Nanobody substitutions against a winged helix-turn-helix protein

The site on this target, a winged helix-turn-helix domain-containing protein from Streptomycetaceae, posed a problem of competing with water. Its helices, strands and loops mixed flexible charged side chains with smaller polar and nonpolar ones, and covering such a surface strips away hydration that a binder has to repay. All structures here came from a model, and all effects on binding were predicted from them rather than measured.

Target sequence: MIMRTEVLGHIRTLGLPISARNLFDLLTEVQQAGGAIPESQQELAATLKTSPSVLSRAMRRLCELNIVLRTTRYKYTLHPLVAGYETENDMETAISDALQQIADGELPPIAAQPPTKRHLAAVS

Starting nanobody (VHH) sequence: QVQLQESGGGLVQAGGSLRLSCAVSGSIYEILMMDWYRQAPGKQRELVASLTGNGYKTYADSVKGRFTITRDNAKNTVYLQMNSLKPEDTAVYYCHAVVLLEDDPDEDEDYWGQGTQVTVSS

Structure prediction before any mutation:
């Protein structure tokens, strides 16, 4: 499974709380090619040894930043720009399609920046 | 309680346009998903368009390129812009929402509107 190192580096700068970071790391391991997450929230919570409410809040945090997208009531995908792919050609095609969808307003962009520090520093 | 109110239906000539609205009211912590379904007489209800809280959109093949779903977060209102309408688009259109309520933000609930009639004449 091939993933973009640039986008993974960006995600490290977003100030995710530890529960959301642990969930993100699990999602990158269990994803199908293209980012689809086959596991239920219950299965993910069991794997992380956390409560359903902690898991739900972690998932909501990832969705707020558009690192994860809710695709149906019960299904999620990693954003196409974050997802892993079988080949470099598949990744390049998916990224090109995703960038066009973002430009057309059919797919949200990943959150640009973070900032626990910016939040605090901006007020000082 | 949560209530969904559709509006914007009516009679329109083929080739015309309508915009449906669905306003959501109630003690809502978060809207996870809002959808439009339709049901023509004698047919099963079908999904027309879906919009998740992230802004991920899905459309039925029969409406792609003609219909657009959008949301105004400030008003908790979802819209369905329907262009290039055809007689086969004639149906009752239903709004559907999946939400988290303020008093139980860990478990989602779904709600349906009562429907709005769209009639497309040739």
């Amino acid at each position: 499974m091939i993933m973009r190192t640039e986008v993974l580096g960006h995600i490290r700068t977003l100030g995710l709380p530890i529960s959301a970071r642990n969930l993100f790391d699990l999602l990158t391991e269990v994803q199908q090619a293209g980012g689809a997450i086959p596991e239920s929230q219950q299965e993910l919570a069991a794997t992380l040894k956390t409560s359903p409410s902690v898991l739900s809040r972690a998932m909501r945090r990832l969705c707020e930043l558009n690192i994860v997208l809710r695709t149906t009531r019960y299904k999620y995908t990693l954003h196409p720009l974050v997802a892993g792919y079988e080949t470099e050609n598949d990744m390049e095609t998916a990224i090109s399609d995703a960038l066009q969808q973002i430009a057309d307003g059919e797919l949200p962009p990943i959150a640009a920046q973070p900032p626990t520090k910016r939040h605090l520093a901006a007020v000082s | 309680q949560v209530q969904l109110q559709e509006s914007g239906g009516g009679l329109v000539q083929a080739g015309g346009s309508l915009r449906l609205s669905c306003a959501v009211s109630g003690s809502i912590y978060e809207i996870l998903m809002m959808d439009w379904y339709r049901q023509a007489p004698g047919k099963q209800r079908e999904l027309v368009a879906s919009l998740t809280g992230n802004g991920y959109k899905t459309y039925a093949d029969s409406v792609k390129g003609r219909f657009t779903i959008t949301r105004d977060n400030a008003k908790n209102t979802v819209y369905l812009q329907m262009n290039s309408l055809k007689p086969e688009d004639t149906a009752v259109y239903y709004c559907h929402a999946v939400v988290l309520l303020e008093d139980d933000p860990d478990e989602d609930e779904d709600y349906w509107g009562q429907g709005t009639q769209v009639t497309v004449s040739s």

Residues are numbered sequentially along each chain, not by an antibody scheme. Each variant was made from the parent sequence, meaning the best design up to that point, and compared with it. The first parent was the starting nanobody, which the model could not place on the target with confidence.

Variant 1. Carrying Leu32→Arg + Asp110→Ile, in CDR1 and CDR3, the binder was predicted to be weaker than the parent sequence. The pair added a positive charge and removed a negative one, but neither design had a reliable pose from which to explain the loss.

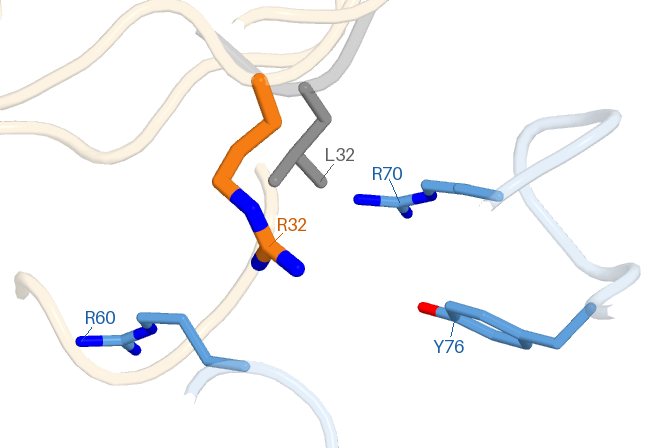
Binder Leu32→Arg is shown with target Arg60, Arg70 and Tyr76, with the old side chain gray, the new one orange and the target's residues blue. Dashes in these pictures mark polar contacts in a single prediction; the discussion ignores those that don't recur across predictions.

Variant 2. Leu32→Trp + Thr52→Asp, in the binder's CDR1 and CDR2, was expected to lower affinity. A bulky ring and a carboxylate arrived together, and with the placement still uncertain, neither could be blamed alone.

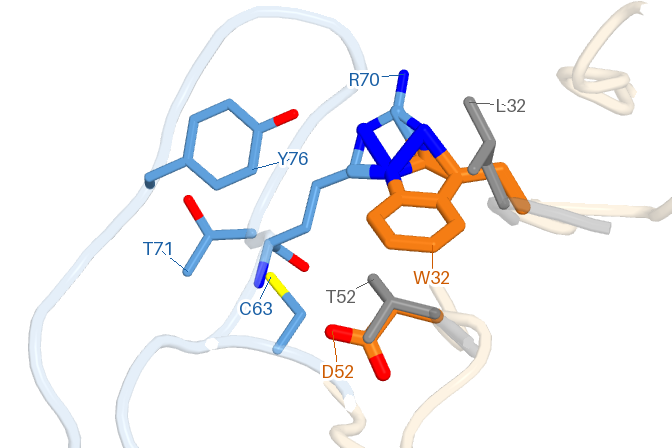
Binder Leu32→Trp + Thr52→Asp is shown with target Cys63, Arg70, Thr71 and Tyr76.

Variant 3. The modelled interaction between the target and the Leu32→Arg + Gly55→Arg variant suffered. CDR1 and CDR2 each received a long cationic side chain. Added positive charge may have been unfavorable, as in variant 1, though there were no dependable contacts to support that inference.

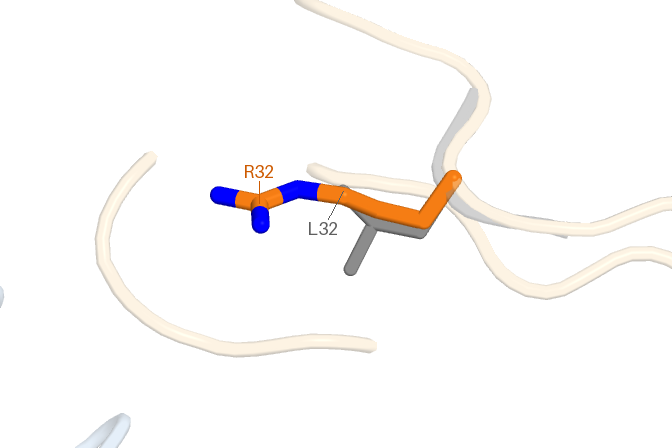
Binder Leu32→Arg is shown with the old binder laid onto the new pose and no target residue near enough to draw.

Variant 4. What Thr52→Gln + Tyr56→Gly did to predicted binding was reduce it. Within CDR2, one substitution lengthened a polar side chain, while the other removed an aromatic ring and freed the backbone. The complex remained too ill-defined to show which mattered.

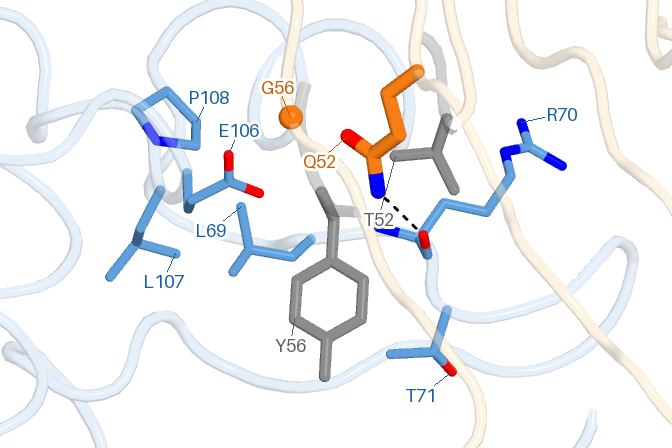
Binder Thr52→Gln + Tyr56→Gly is shown with target Leu69, Arg70, Thr71, Glu106, Leu107 and Pro108.

Variant 5. The computed binding call for Leu32→Asp + Lys57→His was a loss. A hydrophobic CDR1 residue became acidic, and a flexible CDR2 amine became a shorter, mostly neutral ring. No trustworthy pose emerged to account for the result.

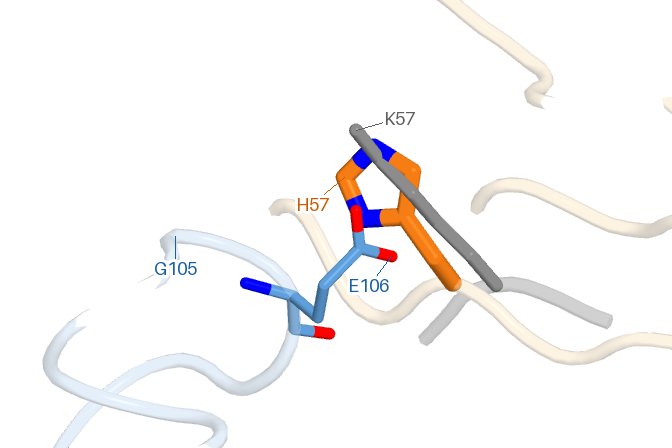
Binder Lys57→His is shown with target Gly105 and Glu106.

Variant 6. Given Thr52→Trp + Lys57→His, both in CDR2, the model expected diminished binding. Tryptophan demands much more room than threonine, but the histidine was shared with the previous losing variant, and the uncertain geometry left either as a possible cause.

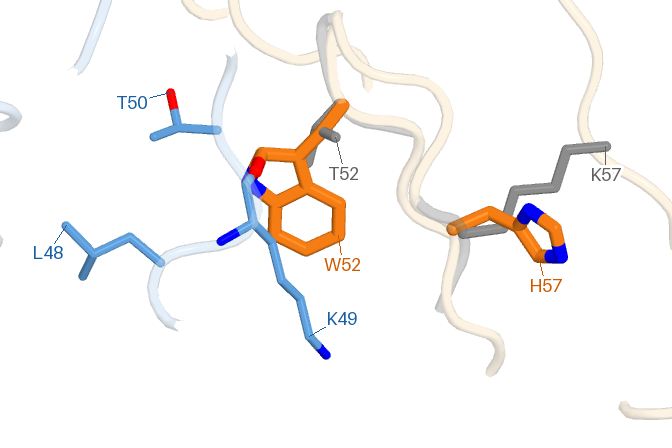
Binder Thr52→Trp + Lys57→His is shown with target Leu48, Lys49 and Thr50, with the old binder laid onto the new pose.

Variant 7. Carrying Asn54→Ile alone, the binder was predicted to be weaker than the parent sequence. This CDR2 substitution traded a hydrogen-bonding amide for a branched hydrocarbon. The loss suggested a use for polarity there, although no partner could be assigned in either design.

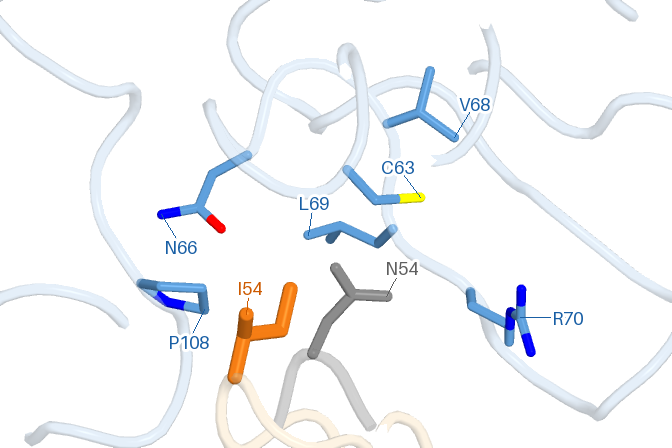
Binder Asn54→Ile is shown with target Cys63, Asn66, Val68, Leu69, Arg70 and Pro108.

Variant 8. Asp106→Arg in the binder's CDR3 was expected to leave affinity about the same, and it was not kept. Because the nanobody found no settled position before or after the charge reversal, the result said little about what a formed interface would tolerate.

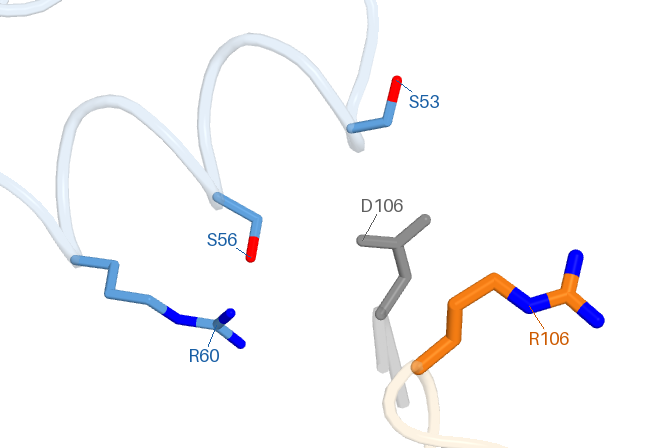
Binder Asp106→Arg is shown with target Ser53, Ser56 and Arg60.

Variant 9. With Tyr59→Gly, the predicted interaction with the target suffered. Removing this aromatic side chain at the end of CDR2 may have deprived the loop of support, but no firm target contacts were available to explain the decline.

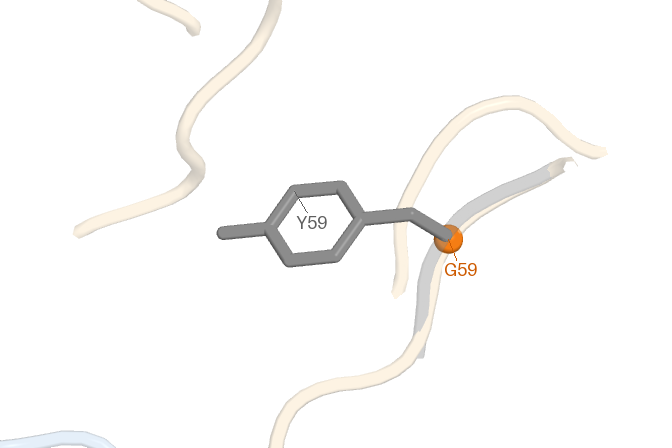
Binder Tyr59→Gly is shown with the old binder superimposed on the new pose and no target residue within drawing range.

Variant 10. The effect of Thr52→Val on computed binding was to reduce it. Valine has nearly the shape of threonine, with a methyl in place of the hydroxyl, so the hydroxyl plausibly mattered at this CDR2 position. The poses were too doubtful to say how.

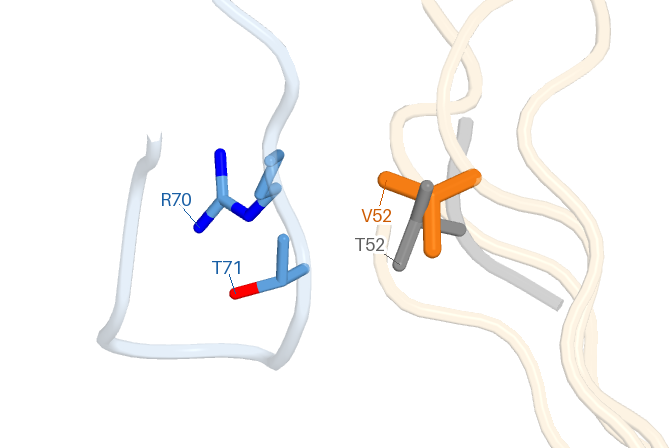
Binder Thr52→Val is shown with target Arg70 and Thr71.

Variant 11. The model's binding call for Glu109→Gln in CDR3 was essentially no change. The glutamate had no assignable contacts, and its neutral replacement only grazed target Arg73. Such a marginal contact apparently added little, and the substitution was not kept.

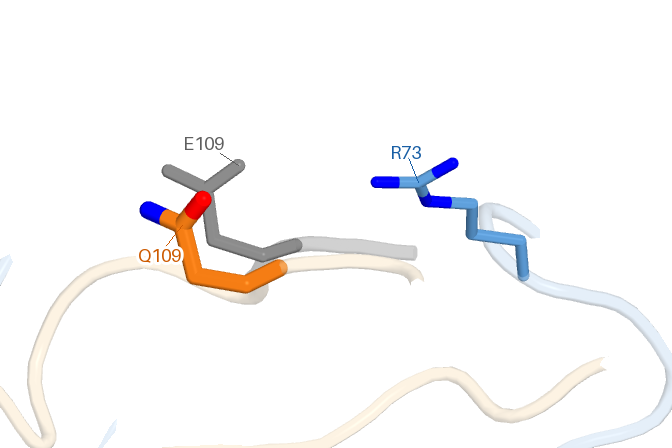
Binder Glu109→Gln is shown with target Arg73.

Variant 12. Given Thr52→Glu + Val98→Glu, the model expected weaker binding. Compact, branched residues in CDR2 and CDR3 became longer acids, with no reliable pose to explain the cost. Extra negative charge was evidently not sufficient in itself, and the starting nanobody remained the parent sequence.

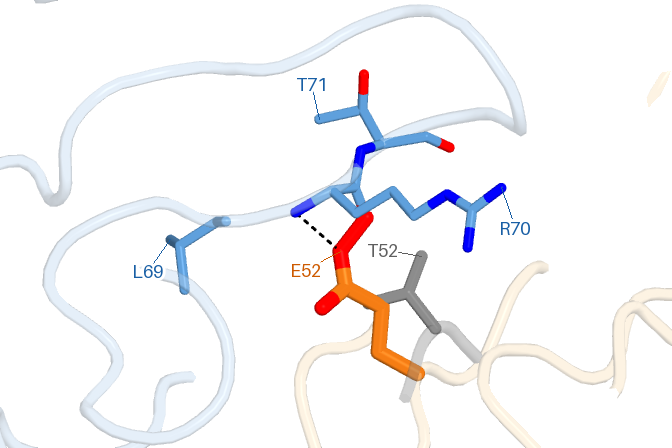
Binder Thr52→Glu is shown with target Leu69, Arg70 and Thr71.

Variant 13. Carrying Glu30→Ser in CDR1, the binder was predicted to be far stronger, and it became the parent sequence. The complex now had a definable interface, yet Ser30 made no consistent contact with the target, so direct contacts did not explain the gain. Removing the glutamate's bulk or charge may have let CDR1 adopt a more suitable shape or approach.

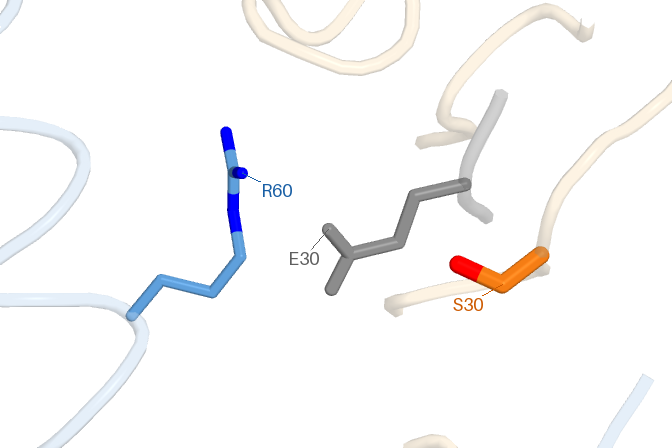
Binder Glu30→Ser is shown with target Arg60.

Variant 14. Met33→Tyr + Gly55→Phe in the binder was expected to lower affinity sharply. In the parent sequence, CDR1 Met33 rested against target Arg70, Thr71 and Thr72, while CDR2 Gly55 just brushed the target loop from Gly105 to Pro108. With both aromatic rings present, the model could no longer place the binder confidently. Tyrosine may have fitted less well than pliable methionine, or phenylalanine may have crowded the loop. Neither was tested alone, and neither was kept.

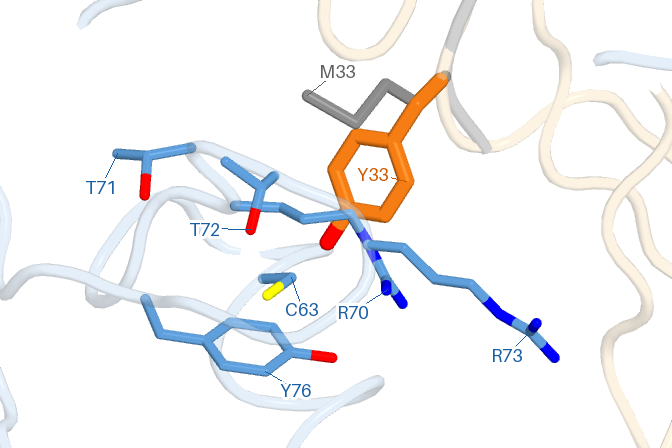
Binder Met33→Tyr is shown with target Cys63, Arg70, Thr71, Thr72, Arg73 and Tyr76, with the variant laid onto the earlier design's pose.

Variant 15. The modelled interaction between the target and the Asn54→Thr + Asp108→Glu variant benefited, and both substitutions joined Ser30 in the parent sequence. In CDR2, Asn54 had hydrogen-bonded to target Asn66 and to the backbone of target Cys63 and Glu64. Thr54 gave up those backbone bonds, kept a bond to Asn66, and lay against Glu64 and Asn66. In CDR3, Asp108 had formed salt bridges with target Arg70 and Arg73. Glu108 retained them and added a salt bridge to target Arg60, plausibly through the reach of its extra methylene, along with a backbone hydrogen bond to Arg73. Elsewhere, binder Leu32 came to rest against Arg60, while binder Pro105 lost its backbone hydrogen bond to that residue. The gain could not be assigned to either substitution alone.

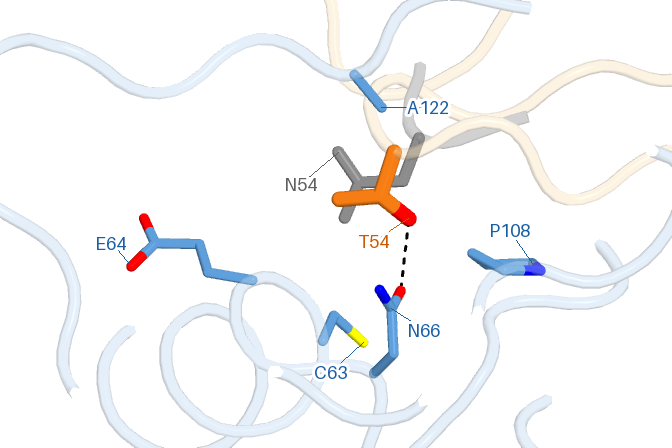
Binder Asn54→Thr is shown with target Cys63, Glu64, Asn66, Pro108 and Ala122.

Variant 16. What Glu108→Ser did to predicted binding was reduce it greatly, and the parent sequence stood. The short, neutral serine kept the backbone hydrogen bond to target Arg73 but lost the salt bridges to Arg60, Arg70 and Arg73. Binder Leu32 shifted from target Arg60 to Arg70, and binder Thr54 lost its packing against target Glu64. New backbone hydrogen bonds, from binder Pro105 to target Arg60 and binder Asp106 to target Ser56, did not compensate. The likeliest reading was that this arginine cluster needed a carboxylate at binder position 108.

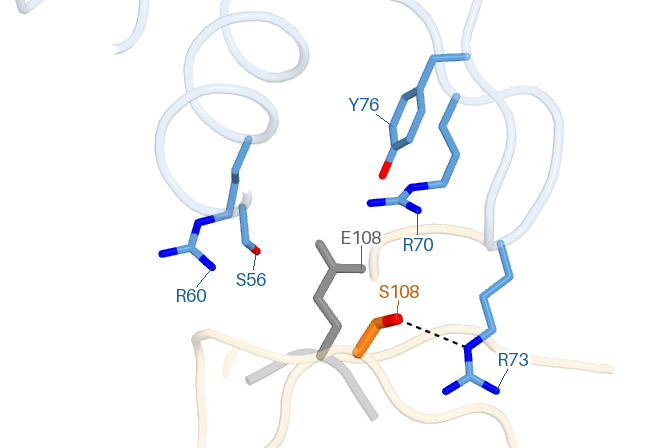
Binder Glu108→Ser is shown with target Ser56, Arg60, Arg70, Arg73 and Tyr76.

The best design overall was variant 15, which carried Glu30→Ser + Asn54→Thr + Asp108→Glu. Its interface was modelled with confidence, and its predicted binding was far better than that of the starting nanobody.

Final sequence: QVQLQESGGGLVQAGGSLRLSCAVSGSIYSILMMDWYRQAPGKQRELVASLTGTGYKTYADSVKGRFTITRDNAKNTVYLQMNSLKPEDTAVYYCHAVVLLEDDPDEEEDYWGQGTQVTVSS

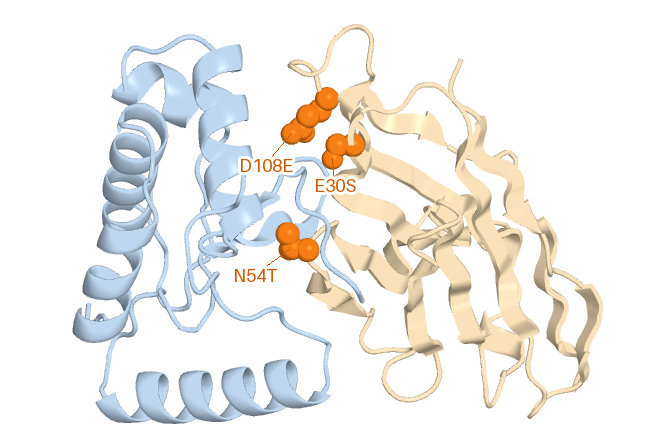
The whole final complex is shown with the target pale blue, the binder pale orange and the side chains that differ from the start as orange spheres.

The predictions favored well-placed CDR3 acids facing the target's arginines. Binder Glu108 had the strongest support, bridging target Arg60, Arg70 and Arg73. Binder Asp106 paired with target Arg57, and binder Asp110 with target Arg73, though neither acid was varied once the interface was defined. Uncharged, nonaromatic side chains packed around the same cluster: binder Leu32 and Leu100 against Arg60, Val98 against Arg73, Thr52 against Arg70, and Met33 along the target strand from Arg70 to Thr72.

In CDR2, the favored design offered a small hydrogen-bonding residue at position 54 to target Asn66, and the ring of Tyr56 to target Leu69, Leu107 and Pro108. Binder Lys57 lay against target Glu106, with a hydrogen bond between their backbones. In CDR1, the predictions strongly preferred serine to glutamate at position 30, despite its lack of a steady contact.

The clearest things to avoid, judged by single substitutions, were losing the acid at binder position 108, placing valine at 52 or isoleucine at 54, and cutting Tyr59 back to glycine. From paired substitutions only, the predictions also disfavored replacing Leu32 and introducing aromatic bulk at positions 33 and 55 together.